The target is a WYL domain-containing protein from Alteromonadales.

Target sequence: MSKLPIKLHVISELDEINQQIMPLKALADRERSAIYGLTGMVYTPHIDDYMQASIKKAAILACLKEQGILALSKVELISTALDSLHKRARNNAIVEYDGNRYQRRFSPLKLSKSGKVVSKWARYWFLQSPNGKVDTEWEYQVREIWPAYFLIRTTDL

Starting binder, a minibinder of 89 residues: MSMRELMISFFKMALKDFRLMFLAVKANGDLSKEQKKEQMKVIRKILKTIEKLLKILKSGKDDEESKQQIASYYNELAALIKENNALRQ

Predicted structure:
Amino acid sequence: MSKLPIKLHVISELDEINQQIMPLKALADRERSAIYGLTGMVYTPHIDDYMQASIKKAAILACLKEQGILALSKVELISTALDSLHKRARNNAIVEYDGNRYQRRFSPLKLSKSGKVVSKWARYWFLQSPNGKVDTEWEYQVREIWPAYFLIRTTDL
Amino acid sequence: MSMRELMISFFKMALKDFRLMFLAVKANGDLSKEQKKEQMKVIRKILKTIEKLLKILKSGKDDEESKQQIASYYNELAALIKENNALRQ
């Protein structure tokens, strides 16, 4: 179940995990650059730490929202509605909802033990701006709400 | 941890990351069919080169021929990664 208490302690835990994540992201970004640029660094301990902290933050947020301590955002409410209305939407499918266009996105999160298939997909929606590009504020909010979907190594392709 | 063990750990992580990148490129709706083919081709070469490096490293062989092969694959990998980075630009 959730590790979080019901009220004030839960909010302070969100502040604590946010403070923990900020320097971890910078260190993990540097370590990922070593992989993609062969910079000579072979010791990458912070990539896993960042991943675990991001998963913990997602659990804290889910707990606070289930308890009613945090309200669901407009992004979450619309995403829930889109999931219900378009249960079979394929990756990159564009749908219309309440005058706006949304694109279904799949991103690989985890590989099978063989490494040949995706064992876990992140699935989310991006709002399209009128020019057909991703709305940056919506994208920012999606990344903040579901940080575990956007681990440093896989989600920015 | 020995240098060999560190290199094995690093290339195992790199293998996983480039496999994820390959599949992310394949799923990326913002790329044209041609961009996908080109990027996936380079990533496939990267994966193959990393697999060859891991095989030699895991064998434990330390003779001059093995050292030469590692250096050669490392140079090939560096060139492929530069090519991959240019395609993502």
């Amino acid at each position: 179940m959730s590790k979080l208490p019901i009220k004030l302690h839960v909010i302070s835990e969100l502040d604590e995990i946010n403070q923990q994540i900020m320097p971890l992201k910078a260190l993990a970004d540097r370590e990922r650059s070593a992989i993609y640029g062969l910079t000579g660094m072979v010791y990458t301990p912070h990539i896993d730490d960042y991943m675990q902290a991001s998963i913990k933050k997602a659990a804290i947020l889910a707990c606070l929202k289930e308890q009613g301590i945090l309200a669901l955002s407009k992004v979450e409410l619309i995403s829930t509605a889109l999931d219900s209305l378009h249960k079979r939407a394929r990756n990159n499918a564009i749908v219309e909802y309440d005058g706006n266009r949304y694109q279904r996105r799949f991103s690989p999160l985890k590989l099978s033990k063989s490494g040949k298939v995706v064992s876990k997909w992140a699935r989310y929606w991006f709002l399209q701006s009128p020019n057909g590009k991703v709305d940056t504020e919506w994208e920012y909010q999606v990344r903040e709400i579901w940080p575990a979907y956007f681990l440093i190594r896989t989600t920015d392709l | 941890m020995s240098m060999r063990e560190l290199m094995i750990s690093f290339f195992k992580m790199a293998l996983k990351d480039f496999r994820l990148m390959f599949l992310a490129v394949k799923a990326n709706g913002d790329l044209s069919k041609e961009q996908k083919k080109e990027q996936m081709k380079v990533i496939r070469k990267i994966l193959k080169t990393i697999e060859k490096l891991l095989k030699i490293l895991k064998s434990g062989k330390d003779d001059e021929e093995s050292k030469q092969q590692i250096a050669s694959y490392y140079n090939e990998l560096a060139a492929l990664i530069k090519e991959n980075n240019a395609l993502r630009q």

Everything said here about structure, contacts and binding comes from a structural model; the effects are likely, but none has been verified by experiment.

The first variant makes one change to the starting design, F18->Y, on the binder's helix 1. The predicted affinity is higher, so Y18 is carried forward and this variant becomes the running best, the design that the next one is built on and compared with. The starting design has no pose the model is sure of, so F18 has no reliable contacts to compare. In the new model, the side chain of Y18 hydrogen-bonds to the backbone of the target's I35 and packs against the target's Y36. A likely reason for the gain is the hydroxyl group, which lets tyrosine form a hydrogen bond that phenylalanine cannot.

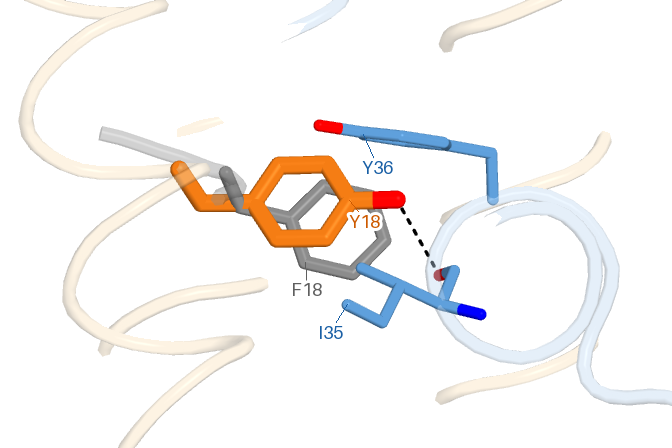
Close-up of F18->Y with the target's I35 and Y36; the old side chain is gray, the new one orange and the target's residues blue. Dashes in these pictures mark polar contacts in a single prediction; the description keeps to bonds found in a majority of the models.

The next variant makes the change M21->Q, one helical turn further along helix 1. It ranks far worse, and the running best stays as it was. There, the binder's M21 lies against the target's Y36, T154 and L157. With Q21 the model no longer commits to a placement, so no new contacts can be read. Glutamine is close to methionine in size but polar, which probably makes it a poor replacement where the side chain rests partly on the nonpolar surfaces of Y36 and L157.

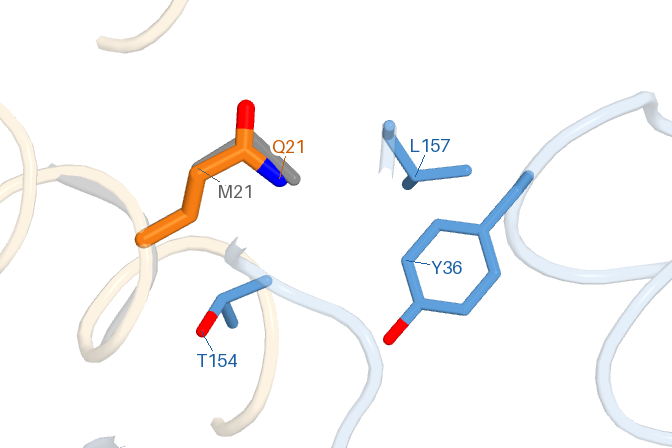
Close-up of M21->Q, laid onto the earlier design's pose, with the target's Y36, T154 and L157.

The next variant makes two changes, L23->N on helix 1 and Y74->W on helix 3. The modelled interface deteriorates badly, and neither change is kept. In the running best, L23 packs against the target's V117 and V118, while Y74 packs against L38 in a target loop. The variant has no trustworthy pose. Putting a polar asparagine against two valines is a plausible cause, but the tryptophan came with it, and this result cannot divide the blame.

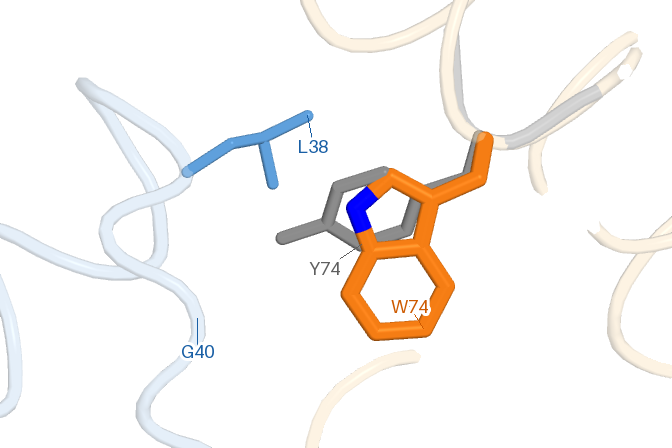
Close-up of Y74->W, laid onto the earlier design's pose, with the target's L38 and G40.

The next variant combines F10->M, near the start of helix 1, with D30->S, in the loop after that helix. Predicted affinity is far lower, and the running best is unchanged. Before the changes, F10 packs on the target's A34, I35, V42 and T44, whereas D30 has no lasting contact with the target. Afterwards the placement is too uncertain to interpret. Methionine is still hydrophobic but lacks the aromatic ring, which may matter here; the contacts point to position 10 more than to position 30, without proving it.

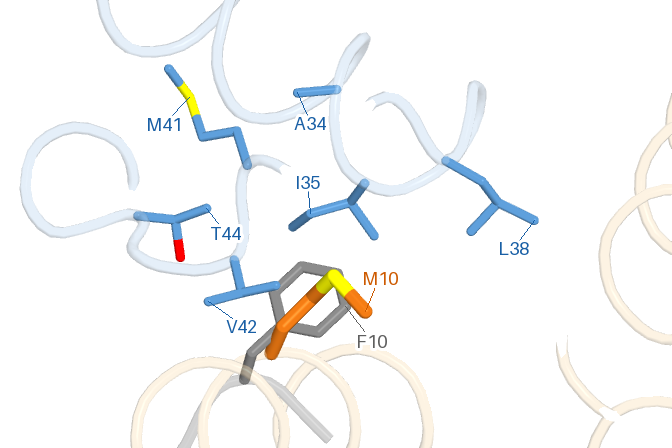
Close-up of F10->M with the target's A34, I35, L38, M41, V42 and T44.

The next variant makes the change A24->D, on helix 1. It ranks far worse and is not carried forward. The only contact of A24 in the running best is with the target's P108, and with D24 the model has no dependable pose. Losing one small contact hardly accounts for so large a fall, so the contacts leave this result unexplained.

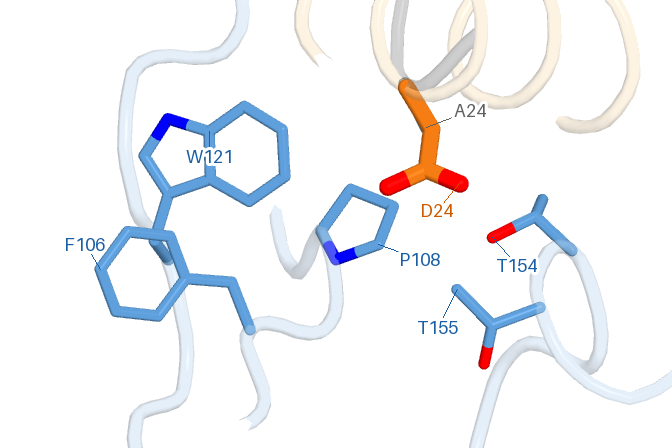
Close-up of A24->D, laid onto the earlier design's pose, with the target's F106, P108, W121, T154 and T155.

The next variant changes two helix 3 residues, A78->I and R88->L. The modelled interaction gets weaker, and the running best stays in place. In it, A78 only grazes the target's L38, and R88 packs against L157. Neither new side chain can be placed with confidence. Both changes add hydrophobic character, and R88->L also removes a positive charge, but nothing here separates their effects.

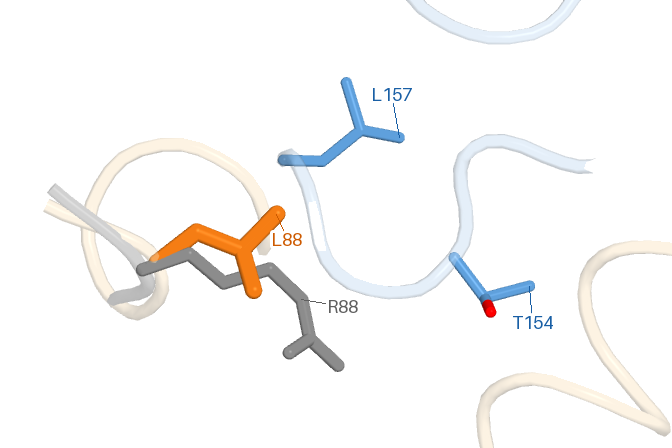
Close-up of R88->L, laid onto the earlier design's pose, with the target's T154 and L157.

The next variant pairs A24->Y on helix 1 with R88->Y on helix 3. It ranks worse, so A24 and R88 both remain. The contacts at stake are those already described, A24 with the target's P108 and R88 with its L157, and the variant yields no pose firm enough to show what the tyrosines do. Tyrosine is much larger than alanine, so crowding at position 24 is possible, though the change at position 88 could equally be responsible.

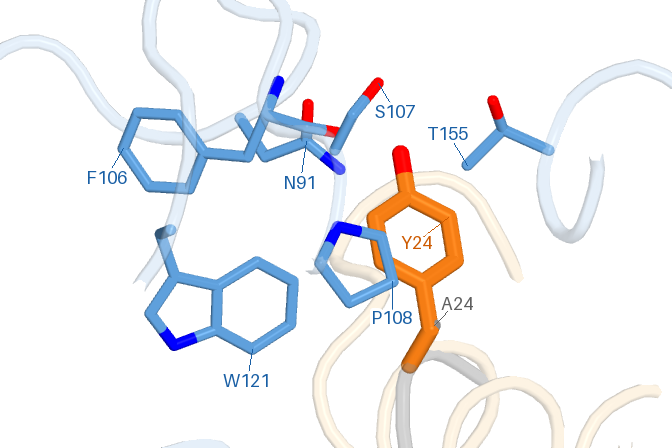
Close-up of A24->Y, laid onto the earlier design's pose, with the target's N91, F106, S107, P108, W121 and T155.

The next variant makes the change L23->F, on helix 1. The modelled interface improves by a large margin, and F23 joins Y18 in the running best. L23 packs on the target's V117 and V118; F23 keeps V118 and adds P108, L111 and K116. Elsewhere, the binder's D17 now packs on I152 and hydrogen-bonds to T154, both to its side chain and to its backbone, while F10 loses A34 and M13 loses I35 and I47. The larger aromatic side chain probably covers more of this mostly nonpolar patch.

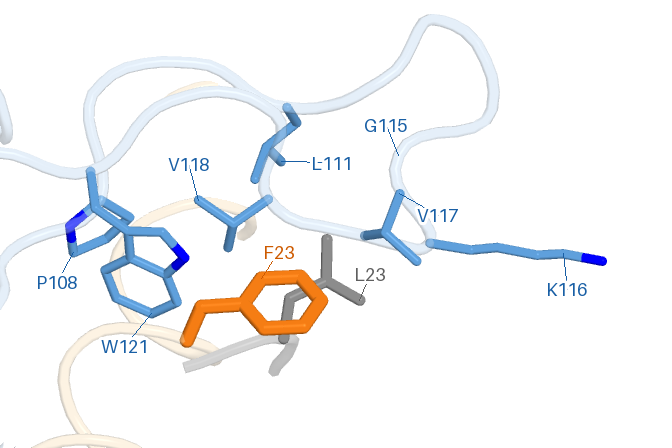
Close-up of L23->F with the target's P108, L111, G115, K116, V117, V118 and W121.

The next variant makes the change D17->M, on helix 1. Predicted affinity is essentially unchanged, and the running best keeps D17. That aspartate packs on the target's I152, R153 and T154 and holds the two hydrogen bonds to T154. M17 gives all of this up and packs on R32 and Y36 instead. Other contacts shift as well: L6 gains V42 and F10 gains A34 and L38, while M21 loses T155 and Y74 loses a hydrogen bond to the backbone of G40. The likeliest reading is a trade of polar contacts for nonpolar ones that roughly balances.

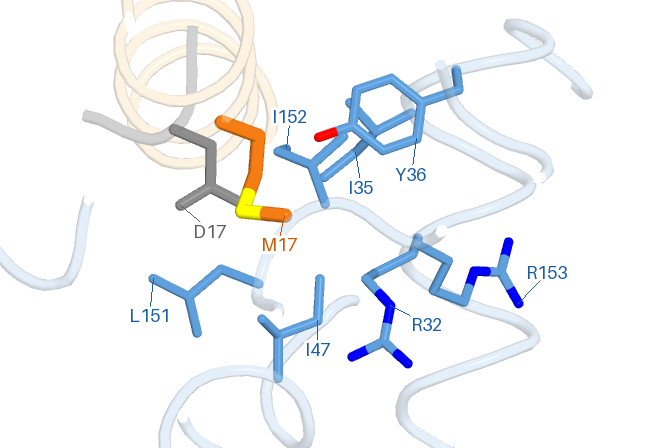
Close-up of D17->M with the target's R32, I35, Y36, I47, L151, I152 and R153.

The next variant tries D17->F at the same position. It ranks level with the running best, which again stays as it was. F17 also gives up the hydrogen bonds to T154, and packs on the target's R32, I35, Y36, I47 and I152. The contacts gained and lost elsewhere are the same as with M17. An aromatic side chain therefore seems to fit here about as well as a flexible one, with the same apparent balance between polar contacts lost and nonpolar contacts gained.

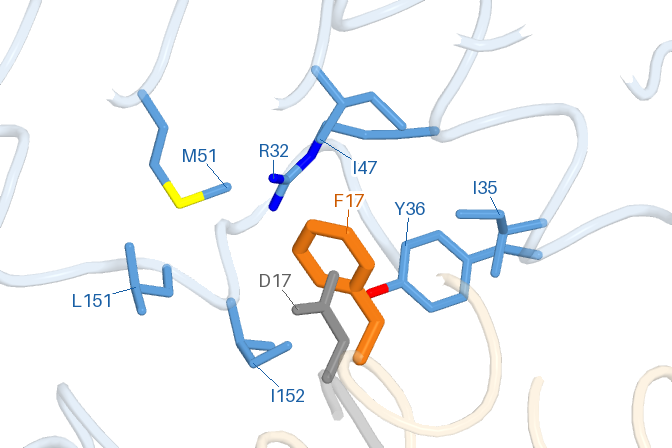
Close-up of D17->F with the target's R32, I35, Y36, I47, M51, L151 and I152.

The next variant makes two changes on helix 1, M13->Q and D17->M. The modelled interaction is about as strong as before, and neither change is carried forward. M13 packs on the target's R153 in the running best; Q13 packs on I35 and I47 and hydrogen-bonds to D48. M17 packs on R32, I35, Y36 and I47. Since D17->M alone also makes little difference, glutamine at position 13 appears to be tolerated, perhaps because it can both hydrogen-bond and pack.

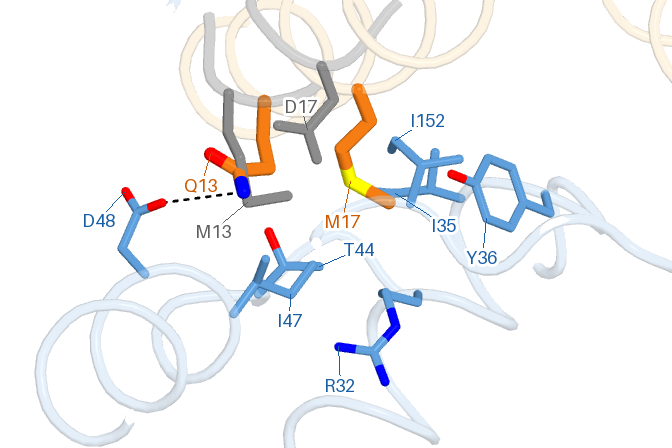
Close-up of M13->Q and D17->M with the target's R32, I35, Y36, T44, I47, D48 and I152.

The next variant combines D17->K and L20->W, again on helix 1. Predicted affinity is lower, and the running best does not change. K17 loses the hydrogen bonds to T154 but forms one to the backbone of the target's M41, and packs on M41, I152 and T154. L20 packs on P108, L111 and I152; W20 keeps these, adds L109 and R153, and hydrogen-bonds to the backbone of L151. The binder also shifts on the target, and F10 loses I35, R19 loses L111 and M21 loses T155. The bulk of tryptophan may force that shift, but the two changes cannot be told apart.

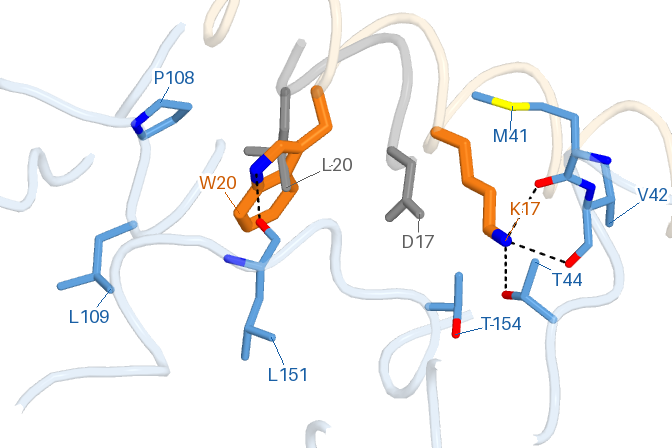
Close-up of D17->K and L20->W with the target's M41, V42, T44, P108, L109, L151 and T154.

The next variant makes the change R88->N, near the end of helix 3. It ranks about the same, and R88 stays in the running best. There, the side chain of R88 hydrogen-bonds to the backbone of the target's D156. The shorter N88 makes no lasting contact with the target. D17 also loses its contacts with T154, while Y18 gains packing on Y36. The arginine's hydrogen bond therefore seems to contribute little overall.

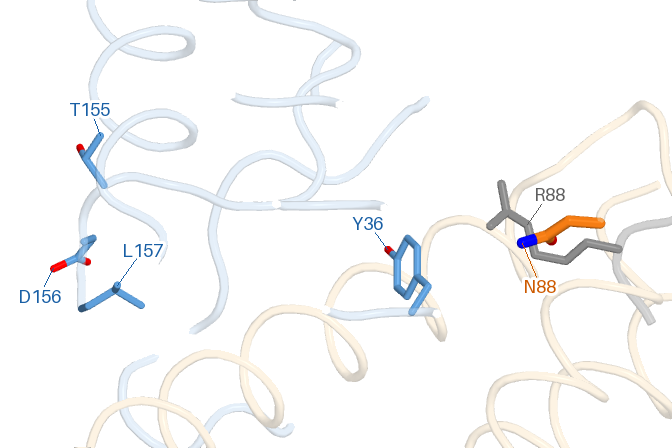
Close-up of R88->N with the target's Y36, T155, D156 and L157.

The next variant makes two changes on helix 1, Y18->G and F23->A. The modelled interface deteriorates sharply, and both aromatic residues are retained. In the running best, Y18 touches the target's T154 and T155 only lightly, while F23 packs on P108, L111, K116 and V118. The variant has no reliable pose. Both changes remove large side chains, and the loss at position 23 looks the more costly from the contacts, though the pair leaves that unproven.

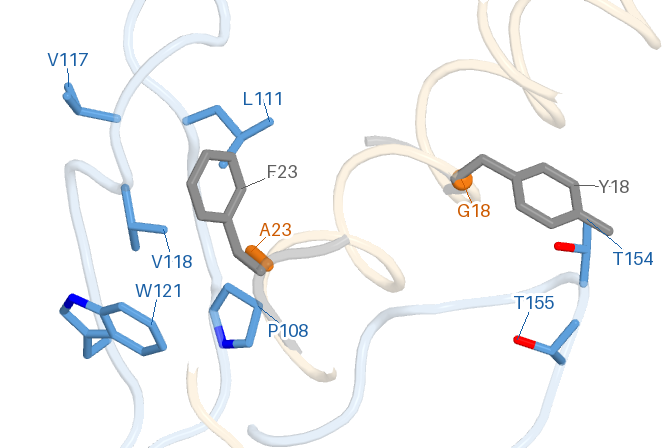
Close-up of Y18->G and F23->A, laid onto the earlier design's pose, with the target's P108, L111, V117, V118, W121, T154 and T155.

The next variant joins A27->Q, at the end of helix 1, with R88->N. It ranks far worse, and the running best is kept. Because R88->N alone costs almost nothing, the fall points to A27->Q. Yet the contacts do not show why: residue 27 packs on the target's W121 and forms backbone hydrogen bonds to N91 and N92 both before and after the change.

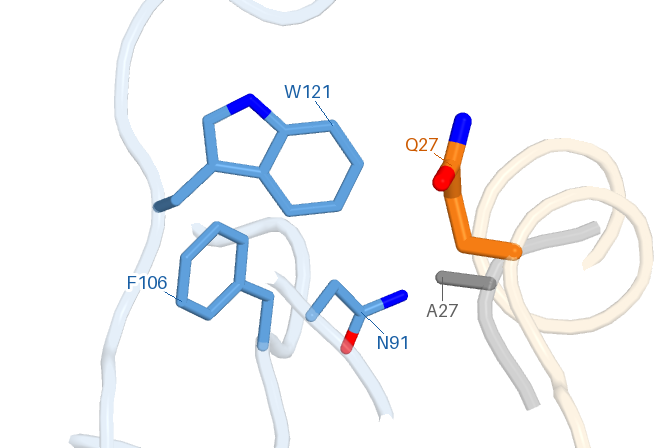
Close-up of A27->Q with the target's N91, F106 and W121.

The next variant makes two changes on helix 1, D17->M and A24->D. The predicted affinity is higher, and both changes enter the running best alongside Y18 and F23. M17 replaces the hydrogen bonds to T154 with packing on the target's R32, I35, Y36, I47 and I152. D24 keeps the contact with P108 and adds a salt bridge with R153. D17->M alone is neutral, so the gain seems to depend on D24, plausibly through its attraction to the positively charged R153. The same aspartate fared badly earlier, with L23 and D17 around it, so its value appears to depend on its neighbors.

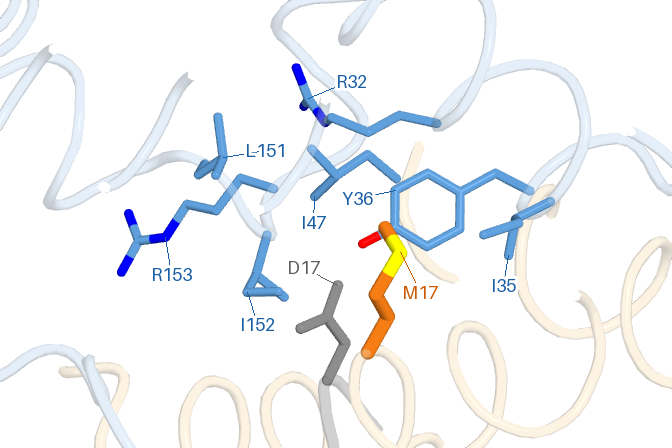
Close-up of D17->M with the target's R32, I35, Y36, I47, L151, I152 and R153.

The next variant makes the change F10->K, on helix 1. It ranks worse, and F10 stays. In the running best, F10 packs on the target's A34, I35, L38, M41 and V42; K10 keeps only L38. Nearby, M1 and L6 lose Y43, and M7 loses M41. A charged lysine is probably ill suited to such a nonpolar group of target residues.

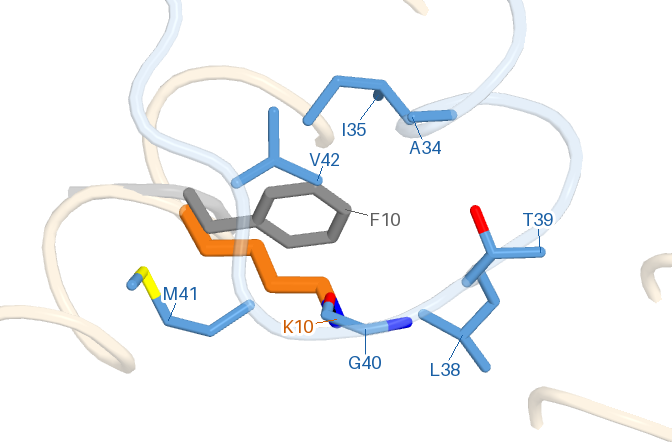
Close-up of F10->K with the target's A34, I35, L38, T39, G40, M41 and V42.

The next variant makes the change F23->N, on helix 1. The modelled interaction becomes far weaker, and F23 is retained. It packs on the target's P108, L111, K116, V117 and V118, and with N23 the model has no settled pose. Asparagine is smaller and polar, so it likely cannot replace the hydrophobic cover that phenylalanine provides.

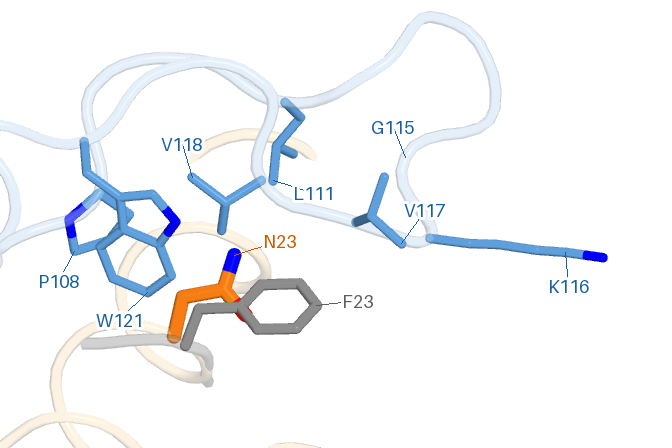
Close-up of F23->N, laid onto the earlier design's pose, with the target's P108, L111, G115, K116, V117, V118 and W121.

The best design overall is the one carrying F18->Y, L23->F, D17->M and A24->D, and it ranks far better than the starting design.

Final binder: MSMRELMISFFKMALKMYRLMFFDVKANGDLSKEQKKEQMKVIRKILKTIEKLLKILKSGKDDEESKQQIASYYNELAALIKENNALRQ

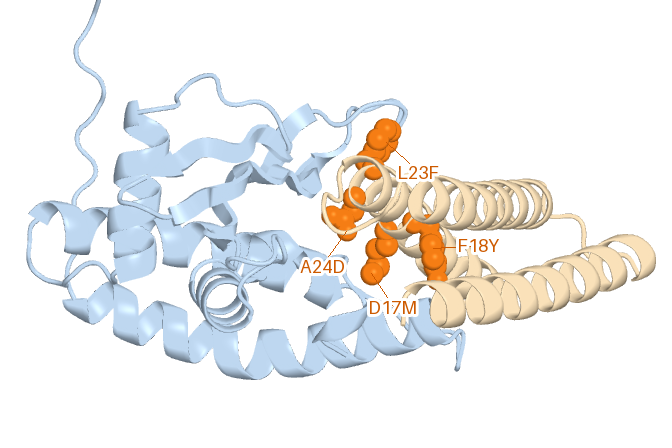
The whole final complex, with the target in pale blue, the binder in pale orange and the side chains that differ from the start as orange spheres.

The predictions favor a binder that meets this target mainly through helix 1, with helix 3 in support around the target's L38. Position 23 matters most clearly. It wants a large aromatic side chain against P108, L111, V117 and V118: phenylalanine is far ahead of leucine, and asparagine is far behind phenylalanine. Position 10 also favors phenylalanine, over A34, I35, L38, M41 and V42. Lysine is worse there, and methionine did badly in a pair that leaves its own share uncertain. Position 21 wants methionine rather than polar glutamine.

Position 18 favors tyrosine over phenylalanine. Position 17 is more forgiving: aspartate, methionine and phenylalanine come out about level, while lysine was seen only beside L20->W, in a weaker variant. Aspartate at position 24 looks useful for its salt bridge with R153, but only once F23 and M17 are present; with L23 and D17 it is predicted to do harm. At position 27, small alanine is the safer choice, since glutamine seems costly for reasons the contacts do not show.

Some positions offer freedom. Glutamine at 13 appears acceptable alongside M17, and R88 can apparently become asparagine, although leucine and tyrosine there appeared only in weaker pairs. Tryptophan at 74 and isoleucine at 78 were likewise never tested alone, so the case against them is weak. Above all, the predictions advise against putting polar or charged side chains where helix 1 covers the target's nonpolar surface, and favor placing a charge only where a target residue such as R153 can pair with it.